# Fitting a minibinder to the helices of an HPt domain

How do you cover a greasy protein surface when polar side chains run along its edges? Hydrocarbon favors burial, but an amide or a charge stripped of water needs a new partner. That was the problem posed by this mostly helical site on an HPt domain-containing protein from Bacteroidia.

Here is the target: MAYTDLNYLRNVTGGESEIIREMIELFISQIPEFSENMNNFLAEKKFLELGKEAHKAKSSVLVVGMEQLAKDLKTLQLLTLDGKGEETYADYVKEFDKQCNAAVDELKLELEKL

And here is the starting binder, 69 residues long: DKEVERLKKELEEIIRKNPGNPEIVELYKEFQKLLEAFMENEEMKKQAPKLLKAFIKDVKSQIAKAEQQ

Structure prediction before any mutation:
């Protein structure tokens, strides 16, 4: 898997497929809302709201093992709190969308194997 | 949530009683990151008791295997 790592979730759940399925389905269901909210907050220059959304999204991507993206989302949150690096926010949101869309496709294939 | 707090206390006691097992200590550190992520998301928070129960069961199994060797 290129974008996600389910070994983390498998290790902490003892490999229970029901829990793994529920977490994957929750992730897939949440990504459209995170993407829509982040892009809207960015376009409306609501940067504190963007940072709060990044914080929520960080939790979801961690569950499916996207550790570097989670670190990037934390960085975005901290930048918005400090009012710094505004020129980079669009790149963070674009990368989030790219990686999460790919992750959703990847995880849908994993759901078929459960 | 009272169930989450009860399960967290149960897990902390298990870890405290097994301080010399580095694999369990490292697994617990990783689990704490995941649990924090669950508690910060209202929908995932509903699954936190299930996650804790699964992890406690797995840790107990690993401790039992280590004691057999």
């Amino acid at each position: 898997m290129a974008y996600t790592d389910l070994n983390y979730l498998r290790n902490v759940t003892g490999g229970e497929s029901e829990i793994i399925r529920e977490m994957i389905e929750l992730f897939i269901s949440q990504i459209p809302e995170f993407s829509e909210n982040m892009n809207n907050f960015l376009a409306e220059k609501k940067f504190l709201e963007l940072g709060k959304e990044a914080h929520k999204a960080k939790s979801s991507v961690l569950v499916v093992g996207m550790e570097q993206l989670a670190k990037d989302l934390k960085t975005l949150q901290l930048l918005t709190l400090d009012g710094k690096g505004e020129e980079t926010y669009a790149d963070y949101v674009k990368e989030f969308d790219k990686q999460c869309n790919a992750a959703v496709d990847e995880l849908k294939l994993e759901l078929e194997k459960l | 949530d009272k169930e989450v707090e009860r399960l967290k206390k149960e897990l902390e006691e298990i870890i405290r009683k097994n301080p010399g097992n580095p694999e369990i200590v490292e697994l617990y550190k990783e689990f704490q990151k995941l649990l924090e992520a669950f508690m910060e998301n209202e929908e995932m928070k509903k699954q936190a008791p299930k996650l804790l129960k699964a992890f406690i069961k797995d840790v107990k199994s690993q401790i039992a295997k280590a004691e057999q060797q």

All the structures and effects that follow were computed, and none was confirmed by experiment. Each design was compared with the working design, meaning the best one up to that point.

## Leu27Tyr/Lys33Phe/Glu40Thr/Glu43Leu

Let's begin with the binder's second and third helices. Leu27 grazed the target's Asn11 and Val12, Lys33 grazed its Tyr8, Glu40 hydrogen-bonded to its Ser59, and Glu43 rested on its Leu26.

Versus the working design, this variant was predicted to bind worse. It could not be placed reliably on the target, so there were no new contacts to read and no way to single out a mutation.

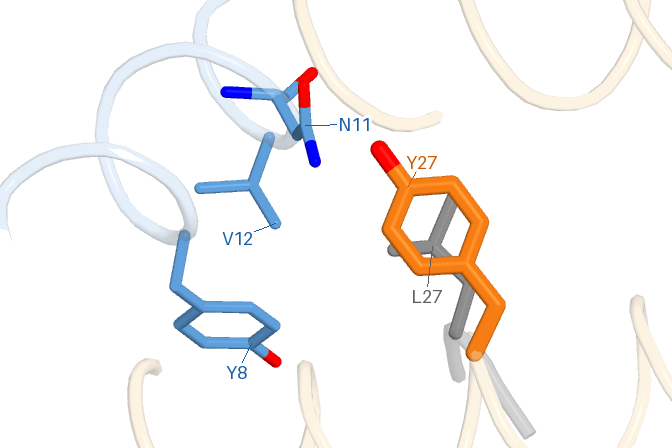
Leu27Tyr near the target's Tyr8, Asn11 and Val12, with the old side chain gray, the new one orange and target residues blue. These views use one predicted model apiece and draw its polar contacts as dashes; the text counts only contacts that most of the models share.

## Asn41His

Asn41, in a binder loop, hydrogen-bonded to the target's Gln30 and Ser60.

After Asn41His, the binder was expected to hold more loosely, and its position was again uncertain. Perhaps the bulkier ring could not reproduce the small amide's hydrogen bonds.

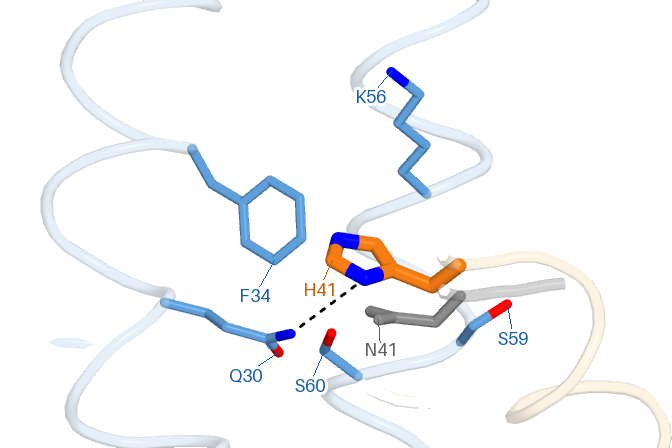
Asn41His beside the target's Gln30, Phe34, Lys56, Ser59 and Ser60.

## Leu27Lys/Glu30Ile/Lys33Leu/Glu40Asn

Binder Glu30 lay against the target's Tyr8 and made a backbone hydrogen bond to it. Leu27 and Lys33 had their glancing contacts, and Glu40 its bond to target Ser59.

The thing to know about this set is that it left the predicted interaction about the same. Ile30 still met Tyr8, but the backbone bonds from binder positions 30 and 34 disappeared, and the other new side chains only brushed the target. Those bonds, and the one to Ser59, seemed dispensable here.

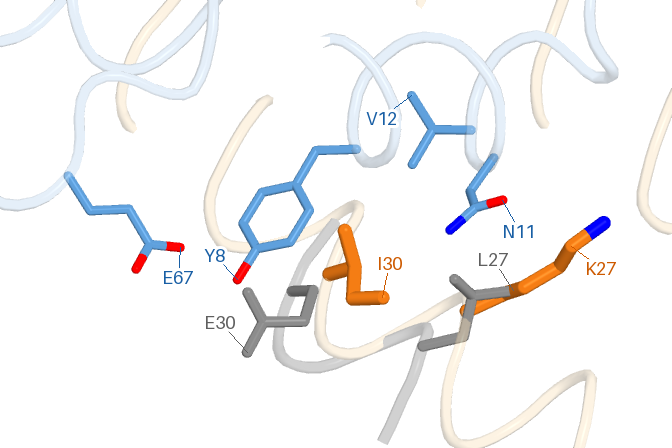
Glu30Ile and Leu27Lys near the target's Tyr8, Asn11, Val12 and Glu67.

## Met44Leu

Met44, on the binder's third helix, sat among the target's Leu26, Ser59, Ser60 and Val63.

One would expect the Met44Leu variant to bind about as tightly as the working design. Leucine kept all those neighbors except Ser60, so a similarly sized hydrophobic group apparently did much the same job.

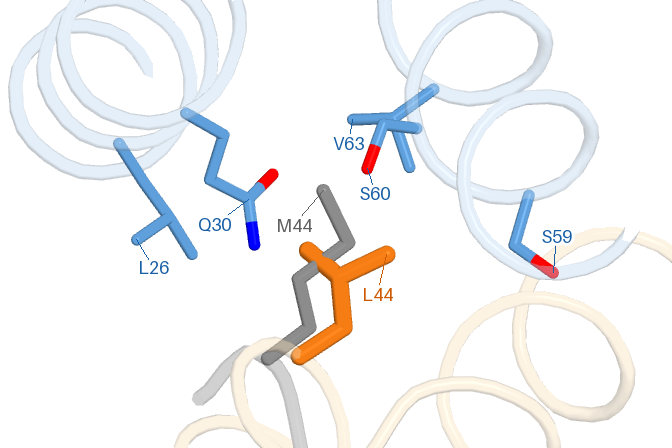
Met44Leu among the target's Leu26, Gln30, Ser59, Ser60 and Val63.

## Glu30Gln

Back on the second helix, binder Glu30 had its side contact and backbone bond with target Tyr8.

Following Glu30Gln, predicted binding was essentially unchanged. Glutamine stayed against Tyr8 and hydrogen-bonded to target Asn11 instead, plausibly an even trade. The starting binder remained the working design.

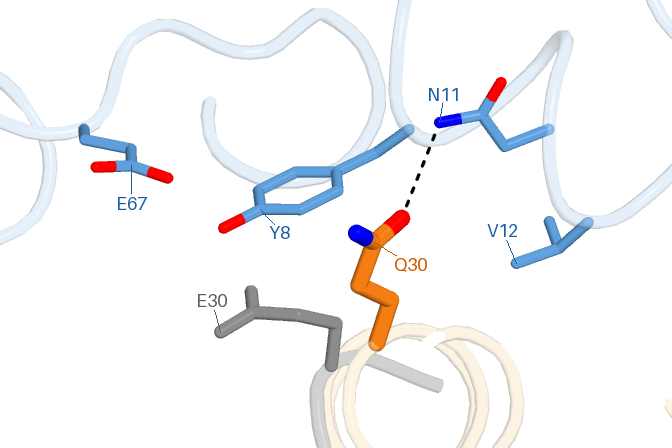
Glu30Gln with the target's Tyr8, Asn11, Val12 and Glu67.

## Asp58His

Asp58, on the binder's third helix, rested against Gly14 in a target loop.

Introducing Asp58His gave an improvement in predicted binding, and this became the working design. Histidine kept the Gly14 contact and hydrogen-bonded to the backbone of target Asn11. That bond may have helped, as may removing a negative charge near a loop that carries the target's Glu16.

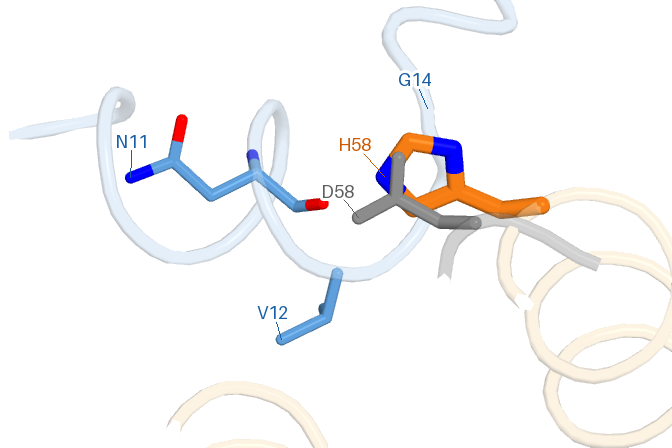
Asp58His beside the target's Asn11, Val12 and Gly14.

## Ala37Val/Glu43Arg

Binder Ala37 touched the target's Ser59, while Glu43 now only skimmed its Leu26 and Gln30.

Versus the working design, the pair was predicted to bind worse. Val37 kept Ser59, and Arg43 reached target Gln30 and formed a salt bridge with target Glu33. However, binder Leu34 lost target Val63, and binder Lys57 lost its salt bridge to target Glu16. The new ion pair may not have repaid those losses.

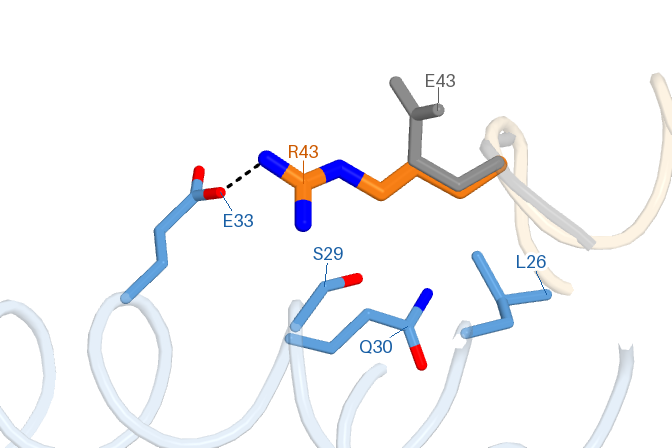
Glu43Arg near the target's Leu26, Ser29, Gln30 and Glu33.

## Glu30Gln/Lys57Arg

Binder Glu30 still engaged target Tyr8, and Lys57, on the third helix, paired with target Glu16.

After Glu30Gln/Lys57Arg, the binder was predicted to hold tighter, and both mutations were carried forward. Gln30 again bonded to target Asn11, Arg57 preserved the salt bridge, and binder Lys33 settled against Tyr8. Arginine's broad charged group may suit Glu16, but it was never tested alone, and the earlier neutral result for Glu30Gln came before His58 was present.

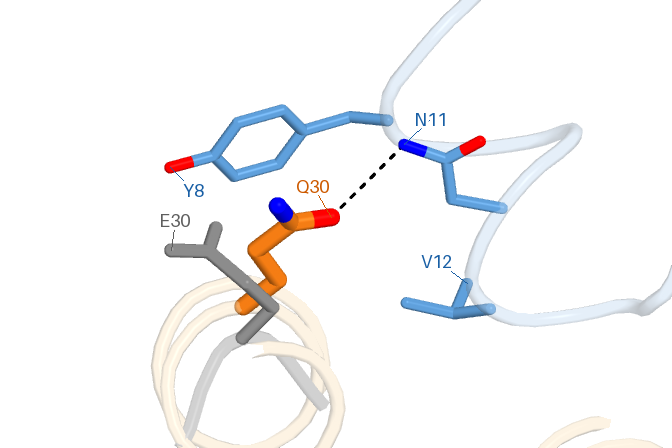
Glu30Gln beside the target's Tyr8, Asn11 and Val12.

## Met44Phe

In this working design, binder Met44 contacted the target's Leu26, Ser60 and Val63.

The thing to know about Met44Phe is that it greatly strengthened the predicted interaction, so it was kept. The ring retained those neighbors and reached the target's Met23, Phe27 and Gln30 too. Elsewhere, binder Leu34 gained target Leu9, and binder Leu51 gained target Val12. I would infer that a broad, rigid ring filled a largely hydrophobic hollow that methionine and leucine had only partly occupied.

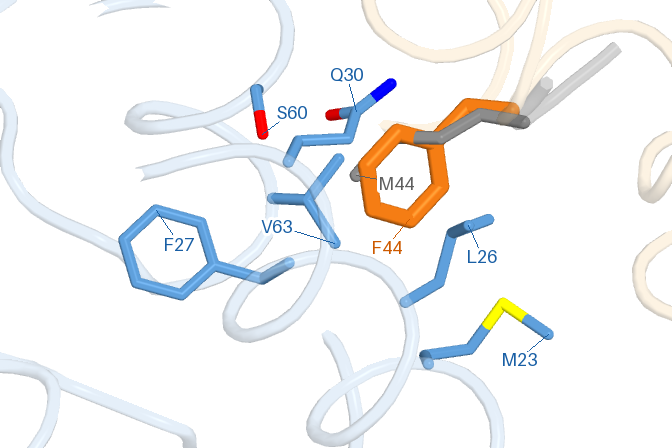
Met44Phe among the target's Met23, Leu26, Phe27, Gln30, Ser60 and Val63.

## Phe31Leu/Asn41Glu/Lys50Phe/Ala54Phe

Binder Phe31 covered the target's Val12, Asn41 bonded to its Gln30, and Ala54 touched its Thr13. Lys50 lay along the target's Ile19 and made a salt bridge with its Glu22.

One would expect this variant to bind more weakly than the working design. Glu41 kept the hydrogen bond, and the new rings spread over target Ile19 and nearby glutamates. But the salt bridge was gone, Leu31 hardly reached Val12, and binder Leu51 left it. Uncovering Val12 and putting greasy rings against acids could both have been costly.

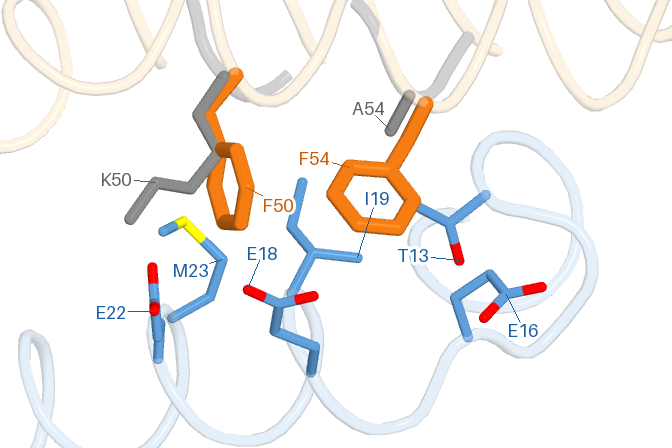
Ala54Phe and Lys50Phe near the target's Thr13, Glu16, Glu18, Ile19, Glu22 and Met23.

## Leu27Phe/Glu43Gln/Phe44Tyr/Lys50Tyr

Binder Leu27 touched the target's Asn11 and Glu43 its Leu26, while Phe44 filled the hollow and Lys50 paired with target Glu22.

Following these mutations, the target was predicted to be bound less well. Phe27 stayed on Asn11, and Gln43 gained a hydrogen bond to target Gln30. Tyr44 bonded to the backbone of target Met23 and Phe27 but lost close packing with Phe27 and Gln30, while Tyr50 gave up the salt bridge. Burying a hydroxyl or losing that charge might explain the decline.

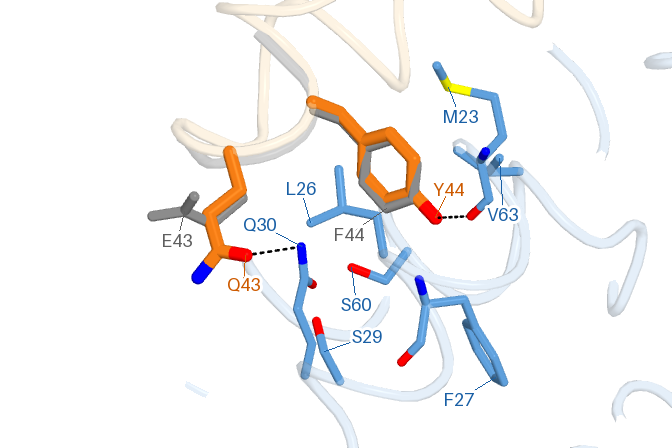
Phe44Tyr and Glu43Gln with the target's Met23, Leu26, Phe27, Ser29, Gln30, Ser60 and Val63.

## Ala37Pro

Ala37, on the binder's second helix, now only grazed the target's Ser59, Leu62 and Val63.

Introducing Ala37Pro gave no real shift in predicted binding. Proline pressed closer to all three, and binder Glu40 bonded to Ser59, but binder Leu51 lost target Val12. Gains and losses may have canceled, and alanine stayed.

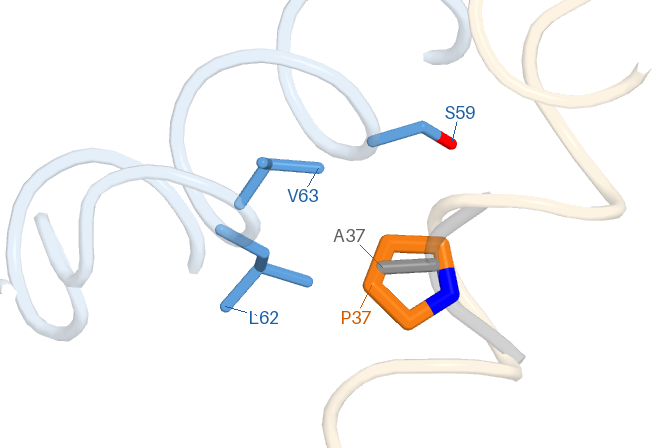
Ala37Pro against the target's Ser59, Leu62 and Val63.

## Lys33Asn

Binder Lys33 leaned on the target's Tyr8.

Versus the working design, Lys33Asn was predicted to bind about equally well. The shorter asparagine made no lasting contact with the target, suggesting that lysine's contact had been worth little.

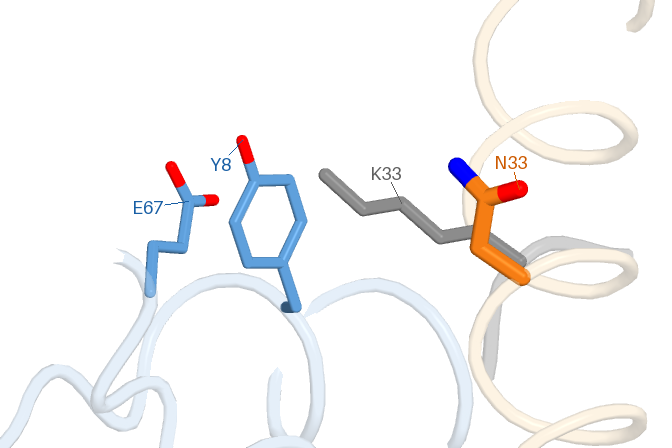
Lys33Asn near the target's Tyr8 and Glu67.

## Lys33Val/Ala37Pro

Here again were binder Lys33, on target Tyr8, and Ala37, skimming the target's Ser59, Leu62 and Val63.

After both mutations, the binder was expected to hold much as before, and neither was adopted. Valine kept the Tyr8 contact, while proline repeated its earlier gains and loss. Position 33 looked tolerant.

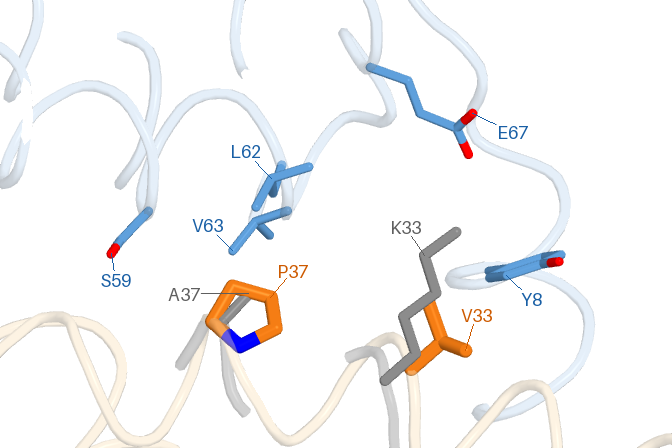
Ala37Pro and Lys33Val with the target's Tyr8, Ser59, Leu62, Val63 and Glu67.

## Ala37Pro/Gln47Arg

Alongside the lightly engaged Ala37, this design changed binder Gln47, which lay against the target's Met23.

The thing to know about this pair is that it sharply weakened the predicted interaction. Arg47 left Met23 for salt bridges with target Glu22 and Glu25, and Pro37 held only Ser59. The whole binder shifted, and its Gln30 lost target Tyr8 and the bond to Asn11. Since proline alone had been neutral, arginine was the likelier cause, perhaps drawing the binder out of register to reach those acids.

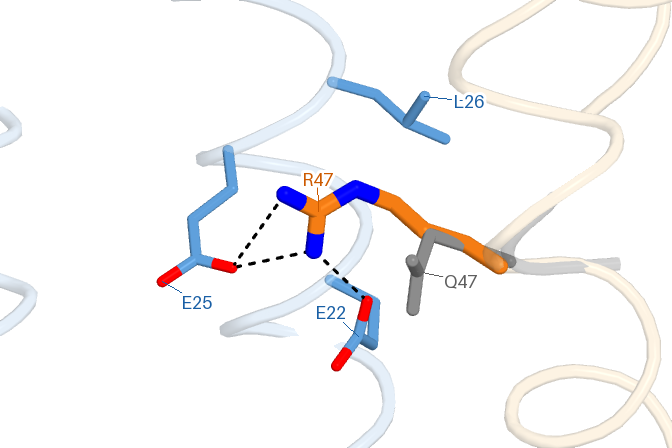
Gln47Arg near the target's Glu22, Glu25 and Leu26, with the old binder laid onto the new pose.

## Ile15Val

Ile15, on the binder's first helix, had no persistent contact with the target.

One would expect the Ile15Val variant to bind about as tightly as the working design. Valine made no lasting contact either, so trimming a carbon here presumably mattered little to the interface.

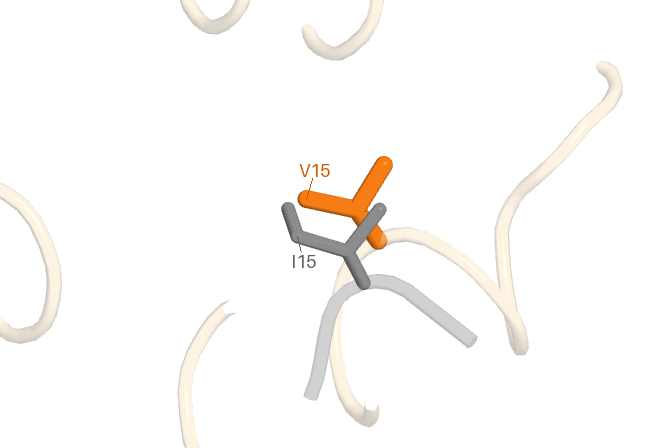
Ile15Val, with no target residue close enough to be drawn.

## Leu11Ile/Glu26Arg/Lys33Val/Glu36Pro

Of these binder residues, only Lys33 steadily touched the target, at Tyr8. Leu11 sat on the first helix, and Glu26 and Glu36 on the second.

Following these mutations, the target was predicted to be bound better, and all were kept. Val33 stayed on Tyr8, the others gained no steady partner, and binder His58 actually lost its bond to the target's Asn11 backbone. The contacts did not explain the gain.

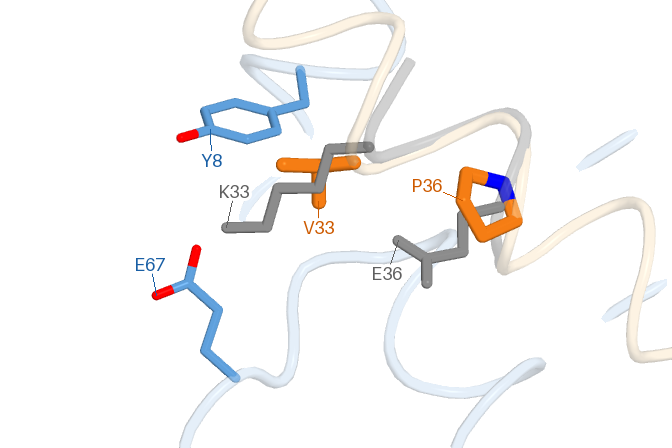
Lys33Val and Glu36Pro with the target's Tyr8 and Glu67.

## Leu11Ile/Glu26Arg/Glu30Gln/Lys33Val/Glu36Pro/Met44Phe/Lys57Arg/Asp58His

That design was the best overall, with a confidently modelled interface and far better predicted binding than the start.

Here is its sequence: DKEVERLKKEIEEIIRKNPGNPEIVRLYKQFQVLLPAFMENEEFKKQAPKLLKAFIRHVKSQIAKAEQQ

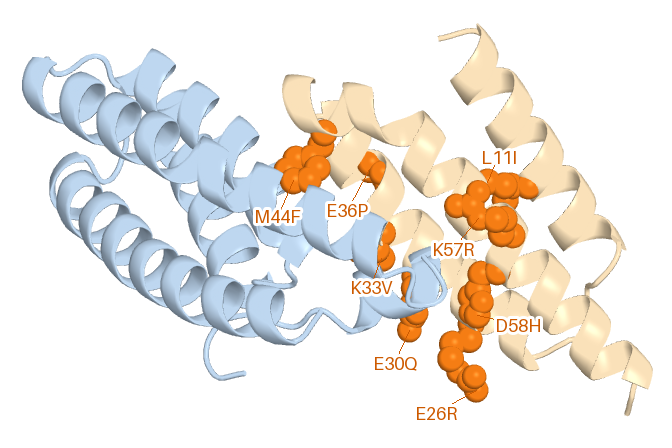
The final complex, with the target pale blue, the binder pale orange and side chains that differ from the start as orange spheres.

So what does this target want? Above all, the predictions favored phenylalanine at binder position 44, in the hollow around the target's Met23, Leu26, Phe27 and Val63. Nonpolar binder residues surrounded it: Phe38 on Met23 and Val63, and Phe31, Leu34, Leu51 and Phe55 over target Val12.

At the edges, the favored binder had histidine at 58 against target Gly14, amides at 30 and 41 bonding to target Asn11 and Gln30, and positive charges at 50 and 57 facing target Glu22 and Glu16. Binder position 33 accepted varied side chains, and 37 took alanine or proline.

The predictions argued against histidine at binder position 41 and arginine at 47. More tentatively, since these came in groups, they disfavored tyrosine at 44, a smaller residue at 31, and aromatic rings in place of Lys50. Extra hydrogen bonds and salt bridges were no guarantee of better predicted binding when existing packing was lost along the way.